Reshaping a minibinder against a PilZ domain

The target is a PilZ domain protein from Geotalea. The binding site runs across several of its strands and the neighbouring loops, mixing exposed nonpolar side chains, charged groups and accessible backbone.

Target sequence: MTNIVNDHEQRGKTRYTVRVAIFRGPDEKRLLQDYSINMSIGGLYIETSDLLPVDTILHVEFKLPGKEYPVACRAKVAWTNGPDSPKKAALPTGMGIQFLTLTIEDMHTIRDFLTHYDCVPTW

The starting binder is a helical protein of 78 residues: QRPLTPREDIALFLARHLKKSGDTEKFRKVRRYYLKLRADKDGELSDREKREARSIMFDVANENPEEFKARRRAFEAQ

Predicted complex (target, then binder):
């Protein structure tokens, strides 16, 4: 916690260490499997050597531990972290994705999961 | 016979895992999902059937991360 006045706003933007299986690809039928490194309410960081261009639109599926149903939504590649010139050297090669079509129910599911997660913010 | 898609490959792999562990009900749900995908008849699956099969697959994958990661690499080497 770096600022008590902005604590709730900071928590909504904080990324937590979350490692779950991710299916992602151009559509539901052409999905590849990867693992997440961290998650926020708005997105995921995926560990992968298969980097896609920024702004690529993806279908993404994952299931949070302890939740009954998987989340499935569209997402966008927001940034990439390459092996030669990483934007974040502390992270493995991969890409950050931003959720685009997250339902209100799925947003509550993610927020509930993250608020009960006892972990250190990754950034 | 056409090569497996990534989704078919992992569904078959996880179905075999479920059969070996003795979880007959979950095995049947994932196997049915795989067979419909393989036959290009996944449109015959209800939304509930798809959700259940995918949920089972995620549970097995989340419980077996090293096998799941290794299977991705094996599939890409084909």
């Amino acid at each position: 916690m770096t600022n008590i006045v902005n604590d709730h706003e900071q928590r909504g933007k904080t990324r937590y260490t979350v490692r779950v299986a991710i299916f992602r690809g151009p559509d539901e039928k052409r999905l590849l499997q990867d693992y997440s490194i961290n998650m926020s309410i708005g997105g995921l960081y995926i560990e992968t050597s298969d980097l896609l261009p920024v702004d690529t639109i993806l279908h993404v599926e994952f299931k949070l531990p302890g939740k009954e149903y998987p989340v499935a939504c569209r997402a966008k590649v927001a940034w990439t972290n390459g092996p030669d010139s990483p934007k974040k050297a502390a992270l493995p090669t991969g890409m950050g994705i931003q959720f685009l079509t997250l339902t209100i129910e799925d947003m509550h599911t993610i927020r509930d999961f993250l608020t009960h997660y006892d972990c250190v913010p990754t950034w | 016979q056409r090569p497996l898609t990534p989704r078919e490959d992992i569904a078959l792999f996880l179905a075999r895992h479920l059969k070996k562990s003795g979880d007959t009900e979950k095995f049947r749900k994932v196997r049915r999902y795989y067979l419909k995908l393989r036959a290009d008849k996944d449109g015959e699956l209800s939304d509930r059937e798809k959700r259940e099969a995918r949920s089972i697959m995620f549970d097995v994958a989340n419980e077996n991360p090293e096998e799941f990661k290794a299977r991705r690499r094996a599939f890409e080497a084909q």

All structures here come from modelling, and every effect on binding is a prediction from those models, not a measurement.

The binder meets the target with helices 1, 3 and 4. Each mutation is made in the binder, and each mutant is compared with the baseline, the best design up to that point.

Q: What does F58->E, in helix 3, do?

A: It is predicted to impair binding severely. F58 lies against target A21, F23, E61, F62, K63 and P70, whereas the mutant cannot be placed reliably on the target. Glutamate probably fails because it brings a charge to a largely nonpolar patch, next to the target's acidic E61. F58 stays.

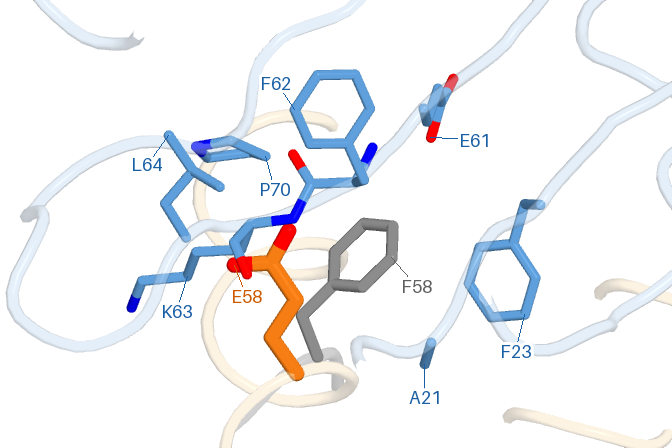
F58->E overlaid on the starting pose near target A21, F23, E61, F62, K63 and P70, with the old side chain gray, the new one orange and target residues blue. Throughout, dashed lines are the polar contacts of just the one model drawn; the text counts only contacts that most of the models share.

Q: How does P65->R, in helix 4, fare?

A: Predicted binding is essentially unchanged. Proline rests on target Y35. Arginine keeps that contact and also reaches target R19, where extra packing may be offset by repulsion between positive charges. The baseline keeps proline.

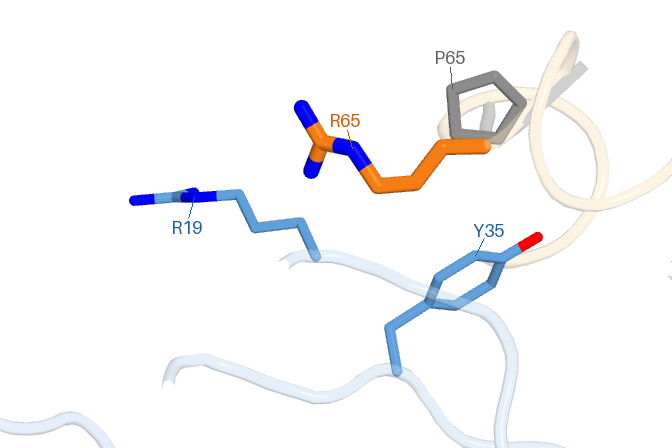
P65->R beside target R19 and Y35.

Q: What follows from N62->W, in helix 3?

A: Computed binding goes down. N62 touches target V20 and hydrogen bonds to the backbone of target A21 and K63. With tryptophan, the model finds no dependable binding arrangement. A bulky ring is unlikely to reproduce the bonds of a small amide, and N62 is retained.

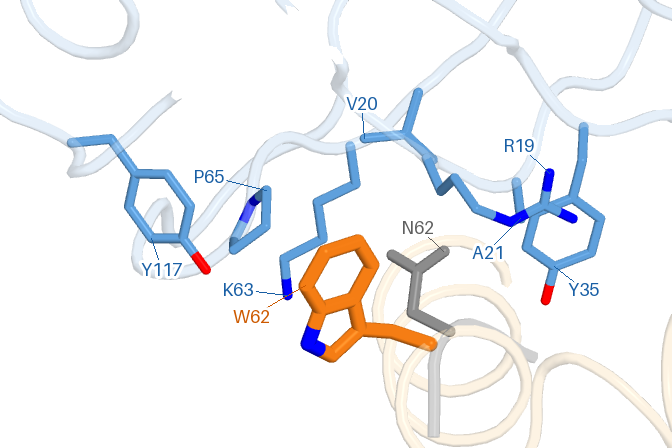
N62->W among target V20, A21, Y35 and K63.

Q: What about R54->Y, also in helix 3?

A: The mutant performs about as well as the baseline in silico. Arginine forms a salt bridge with target E61, which tyrosine only grazes. That bridge appears dispensable in the starting design, but nothing is gained by the swap and it is dropped.

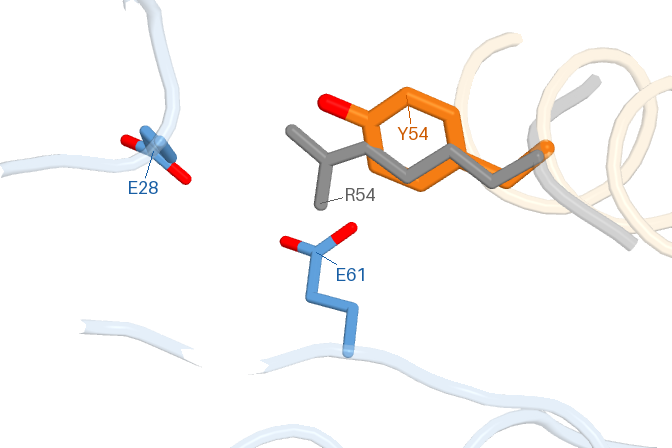
R54->Y near target E28 and E61.

Q: How do F68->H and R72->F behave together in helix 4?

A: Predicted binding is reduced. F68 covers target A21, F23, Q33 and Y35, while R72 hydrogen bonds to the backbone of target Q33 and pairs with target D34. The double mutant has no well-defined pose. Lost nonpolar surface, lost polar bonds or both could be responsible, and neither mutation is kept.

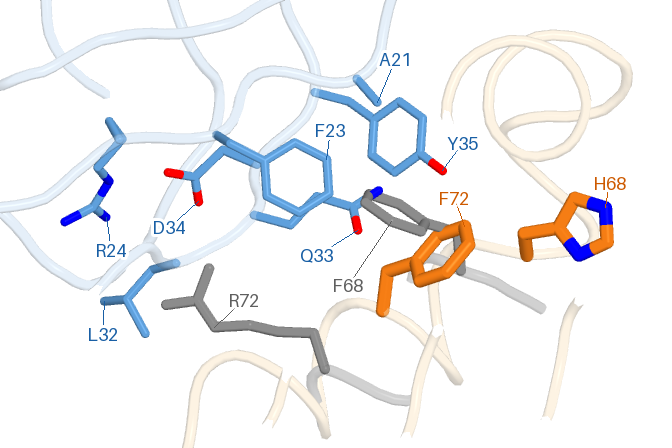
F68->H and R72->F facing target A21, F23, L32, Q33, D34 and Y35.

Q: What is the effect of R7->H, in helix 1?

A: It is predicted to improve binding greatly. Arginine reaches to target E61 for a salt bridge. Histidine instead sits against target F23 and L31, and its backbone hydrogen bonds to that of L31. Binder M57 also comes into contact with target F23, although binder S55 and F68 each lose a hydrogen bond. The compact ring seems to seat helix 1 more snugly on this nonpolar patch. This mutant becomes the baseline.

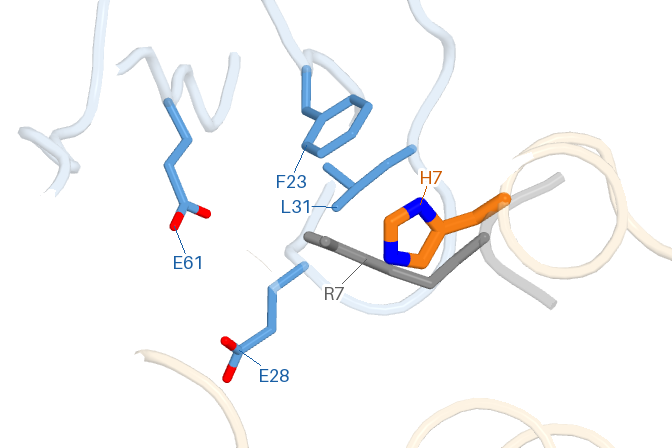
R7->H with target F23, E28, L31 and E61.

Q: With H7 in place, what does R54->F do?

A: The mutant underperforms in silico. R54 now bridges to both target E28 and E61, and phenylalanine trades these for a contact with target L31. Binder F58 also loses touch with target A21. Since tyrosine was tolerated earlier, the cost may reflect either the changed surroundings or a ring with no polar group between two acids. R54 remains.

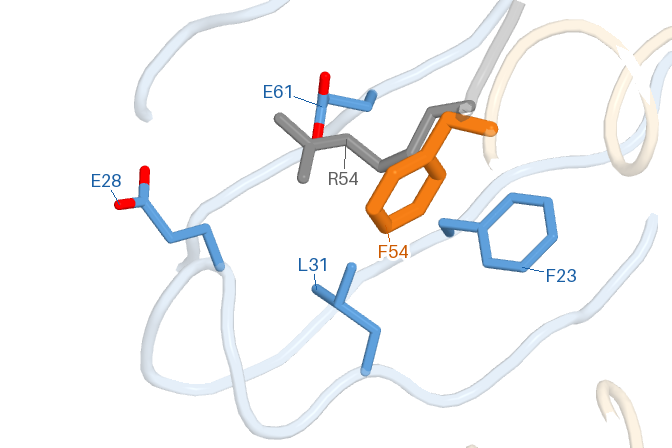
R54->F amid target F23, E28, L31 and E61.

Q: How does K69->R, in helix 4, compare?

A: Computed binding goes up. Both side chains lie on target Y35 and form a salt bridge with target E47, but the lysine's close approach to the positive target R19 is absent with arginine. Relief of that repulsion may help, as may the flat guanidinium group, which suits an aromatic neighbour. R69 joins the baseline.

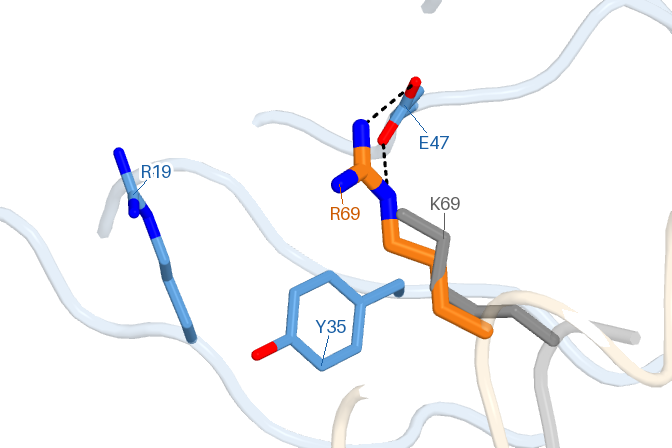
K69->R next to target R19, Y35 and E47.

Q: What happens with R54->K?

A: Predicted binding stays about level. Lysine preserves the salt bridges to target E28 and E61 and gives up arginine's contact with target F23. Either positive side chain seems adequate here, and the baseline is left as it is.

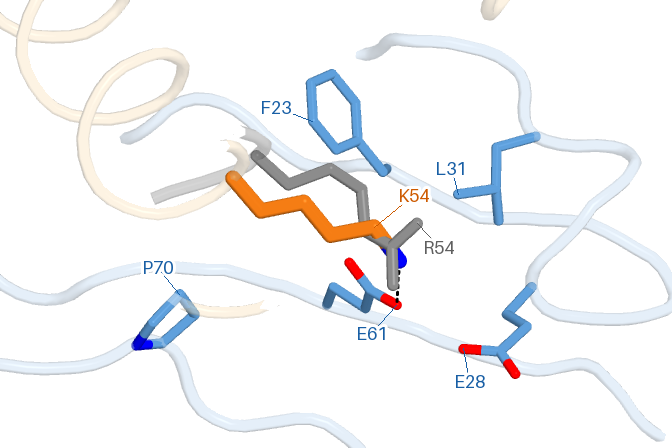
R54->K with target F23, E28 and E61.

Q: And R54->K combined with F68->Y?

A: This pair outperforms the baseline in silico. K54 holds the bridge to target E61, though not to E28. Y68 keeps the ring's contacts with target A21 and Q33, exchanges target F23 for Y35, and adds hydrogen bonds to the backbone of target I22 and D34. Because R54->K alone was neutral on the same baseline, tyrosine is the likely source of the gain, its hydroxyl anchoring a ring that already fits. Both mutations are carried forward.

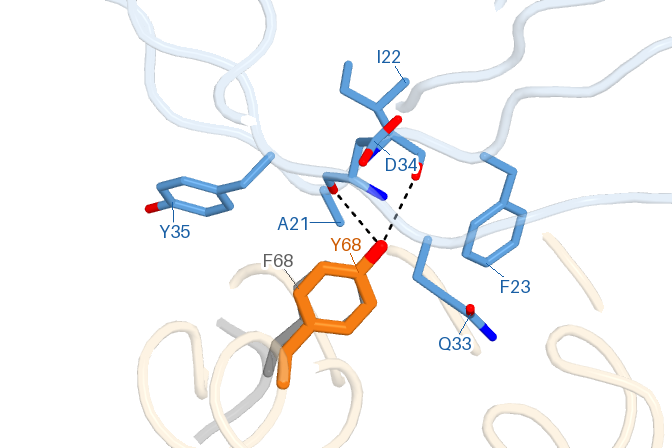
F68->Y against target A21, I22, F23, Q33, D34 and Y35.

Q: What does H7->Y do in helix 1?

A: It is predicted to impair binding. Tyrosine still touches target F23 and L31, but the backbone hydrogen bonds from binder position 7 to target L31 and from binder P6 to target Q33 disappear. The larger ring may push the start of the helix out of position. H7 stays.

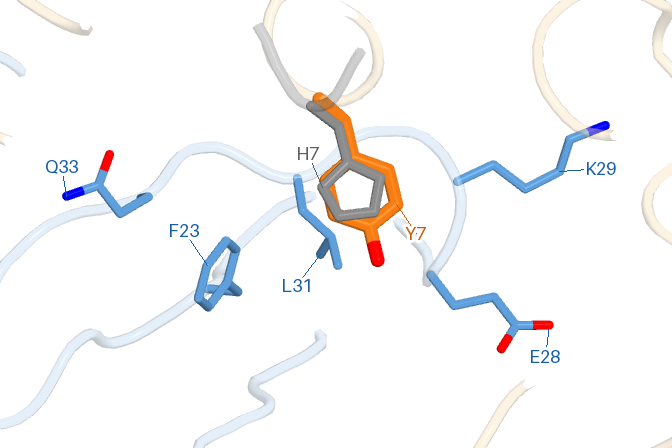
H7->Y near target F23, L31 and Q33.

Q: How do K50->S and N62->H, both in helix 3, fare together?

A: Computed binding falls. K50 only brushes target E28, and serine makes no lasting contact. H62 packs against target V20, A21 and K63 and keeps the hydrogen bond to the A21 backbone, but loses the one to K63. That loss would fit the tryptophan result, though K50->S cannot be excluded as a cause. Both are discarded.

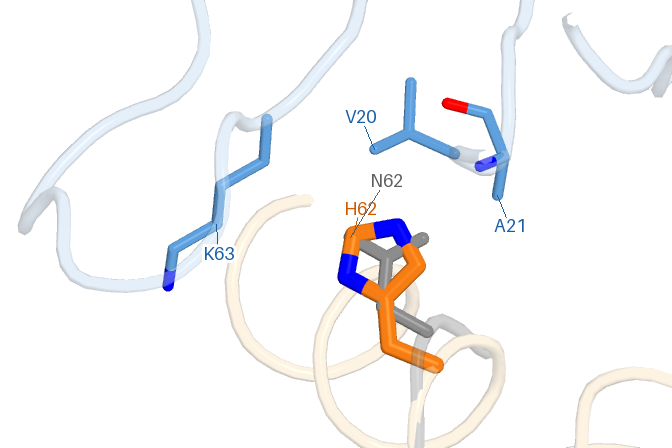
N62->H beside target V20, A21 and K63.

Q: What comes of S55->A in helix 3 together with N64->H in the following loop?

A: Predicted binding is about the same. S55 hydrogen bonds to target K63 and to the backbone of target E68, and touches target P70. Alanine merely packs against K63 and P70. Neither residue at binder position 64 engages the target steadily, so the contacts leave it unclear why losing the bonds costs nothing. The pair is not adopted.

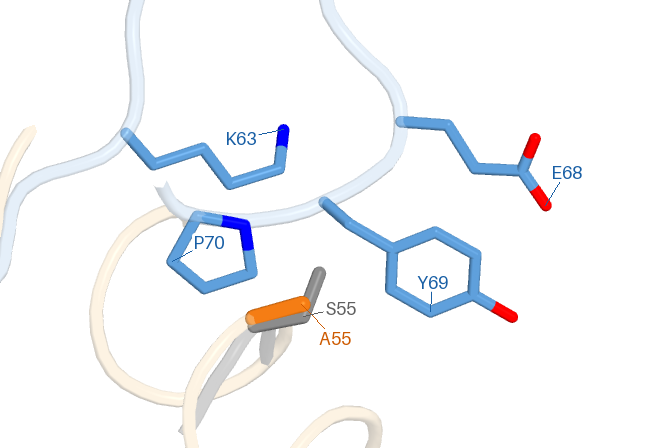
S55->A with target K63, E68, Y69 and P70.

Q: What is the result of I10->R, in helix 1?

A: Predicted binding is sharply reduced. Isoleucine rests on target Q33. Arginine adds a hydrogen bond to Q33 and a contact with target F23, but binder P6 loses its bond to Q33, and binder F58 and Y68 each lose some packing. A long, charged side chain may unsettle its neighbours by more than its new contacts repay. I10 is retained.

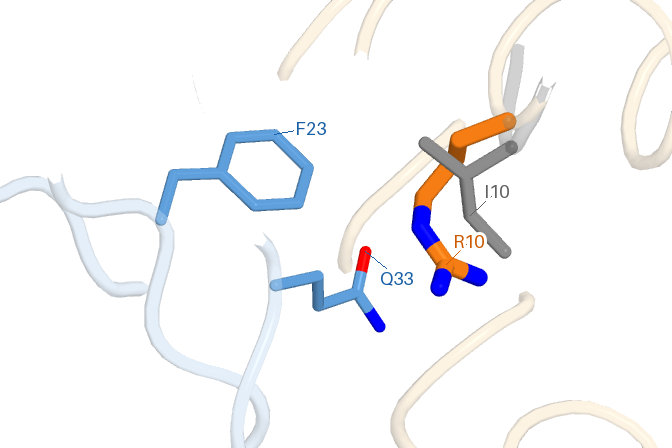
I10->R next to target F23 and Q33.

Q: What does S55->A do by itself?

A: Computed binding drops steeply. Alanine again touches target K63 and P70 but cannot make serine's hydrogen bonds to target K63 and E68. This suggests that the hydroxyl matters, with some doubt: the same loss was tolerated alongside N64->H, and the contacts do not explain the difference. The baseline keeps S55.

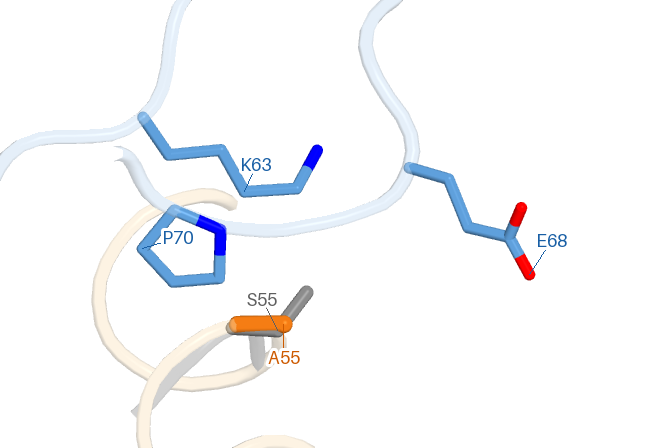
S55->A near target K63, E68 and P70.

Q: How does R51->K, in helix 3, perform?

A: It makes no clear difference to predicted binding. Arginine leans on target Y69, and lysine on both target Y69 and P70. Either long side chain appears able to supply this packing, and R51 stays.

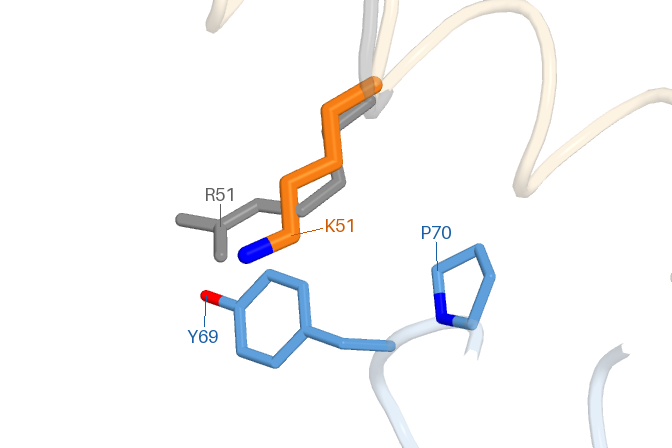
R51->K beside target Y69 and P70.

Q: What about E25->D, in helix 2, together with S55->A?

A: The mutant underperforms by a wide margin in silico. Neither acid at binder position 25 has a stable target contact. A55 lacks serine's hydrogen bonds and now touches only target K63, while binder M57 and F58 lose contact with target F23 and A21, respectively. The result resembles S55->A alone, which makes that the likelier cause. Neither mutation is kept.

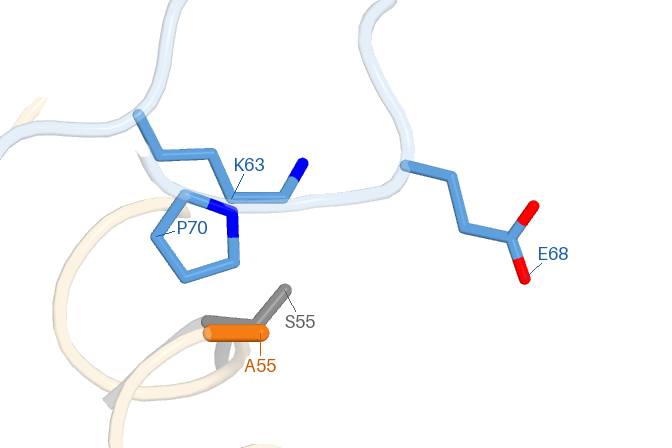
S55->A facing target K63, E68 and P70.

Q: What does I10->M do?

A: Predicted binding holds roughly steady. Methionine packs on target Q33 as isoleucine does. Binder H7 gains a hydrogen bond to Q33, while the backbone bonds made by binder P6 and H7 are lost, so those are evidently not essential in every setting. An uncharged, nonpolar side chain seems sufficient here. The baseline keeps I10.

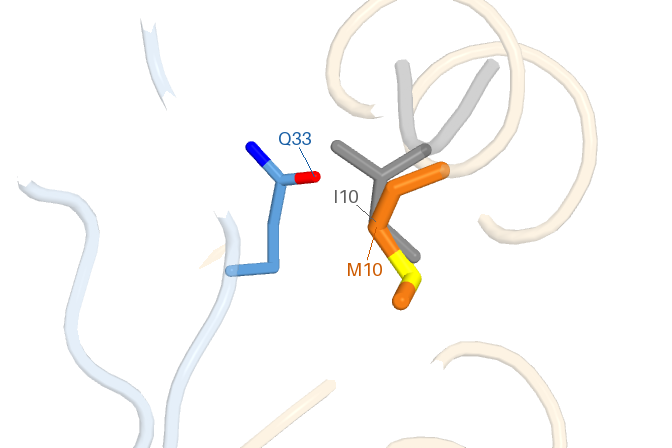
I10->M against target Q33.

The best design overall carries R7->H, R54->K, F68->Y and K69->R. Its interface is modelled with confidence, and its predicted binding is far better than that of the starting design.

Final sequence: QRPLTPHEDIALFLARHLKKSGDTEKFRKVRRYYLKLRADKDGELSDREKREAKSIMFDVANENPEEYRARRRAFEAQ

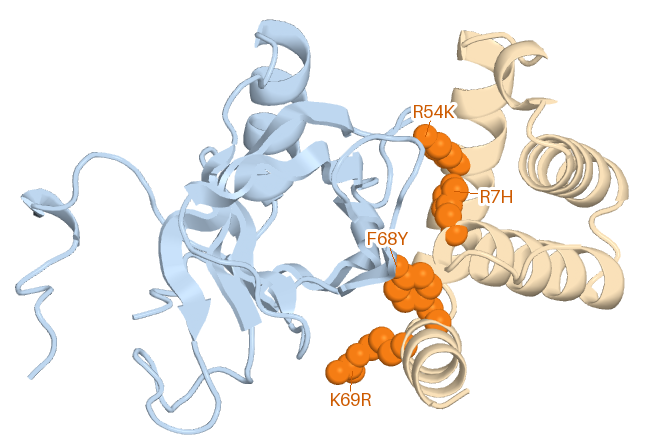
The final complex, with the target pale blue, the binder pale orange and the side chains that differ from the start as orange spheres.

For this target, the predictions favor rings on the exposed strand surface, supported by hydrogen bonds to the target's backbone. Binder position 58 does well with phenylalanine over target A21, F23 and P70. Position 7 prefers histidine against target F23 and L31, position 68 a tyrosine that reaches the backbone of target I22 and D34, and position 69 an arginine by target Y35 and E47. Small polar side chains suit positions near target K63: asparagine at 62 and, less certainly, serine at 55. Position 10 accepts isoleucine or methionine, and positions 51 and 54 accept arginine or lysine.

The predictions argue against glutamate at 58, arginine at 10, tyrosine or arginine at 7, tryptophan at 62, phenylalanine at 54 and, in most settings tried, alanine at 55. They also disfavor two paired changes: histidine at 68 with phenylalanine at 72, and serine at 50 with histidine at 62.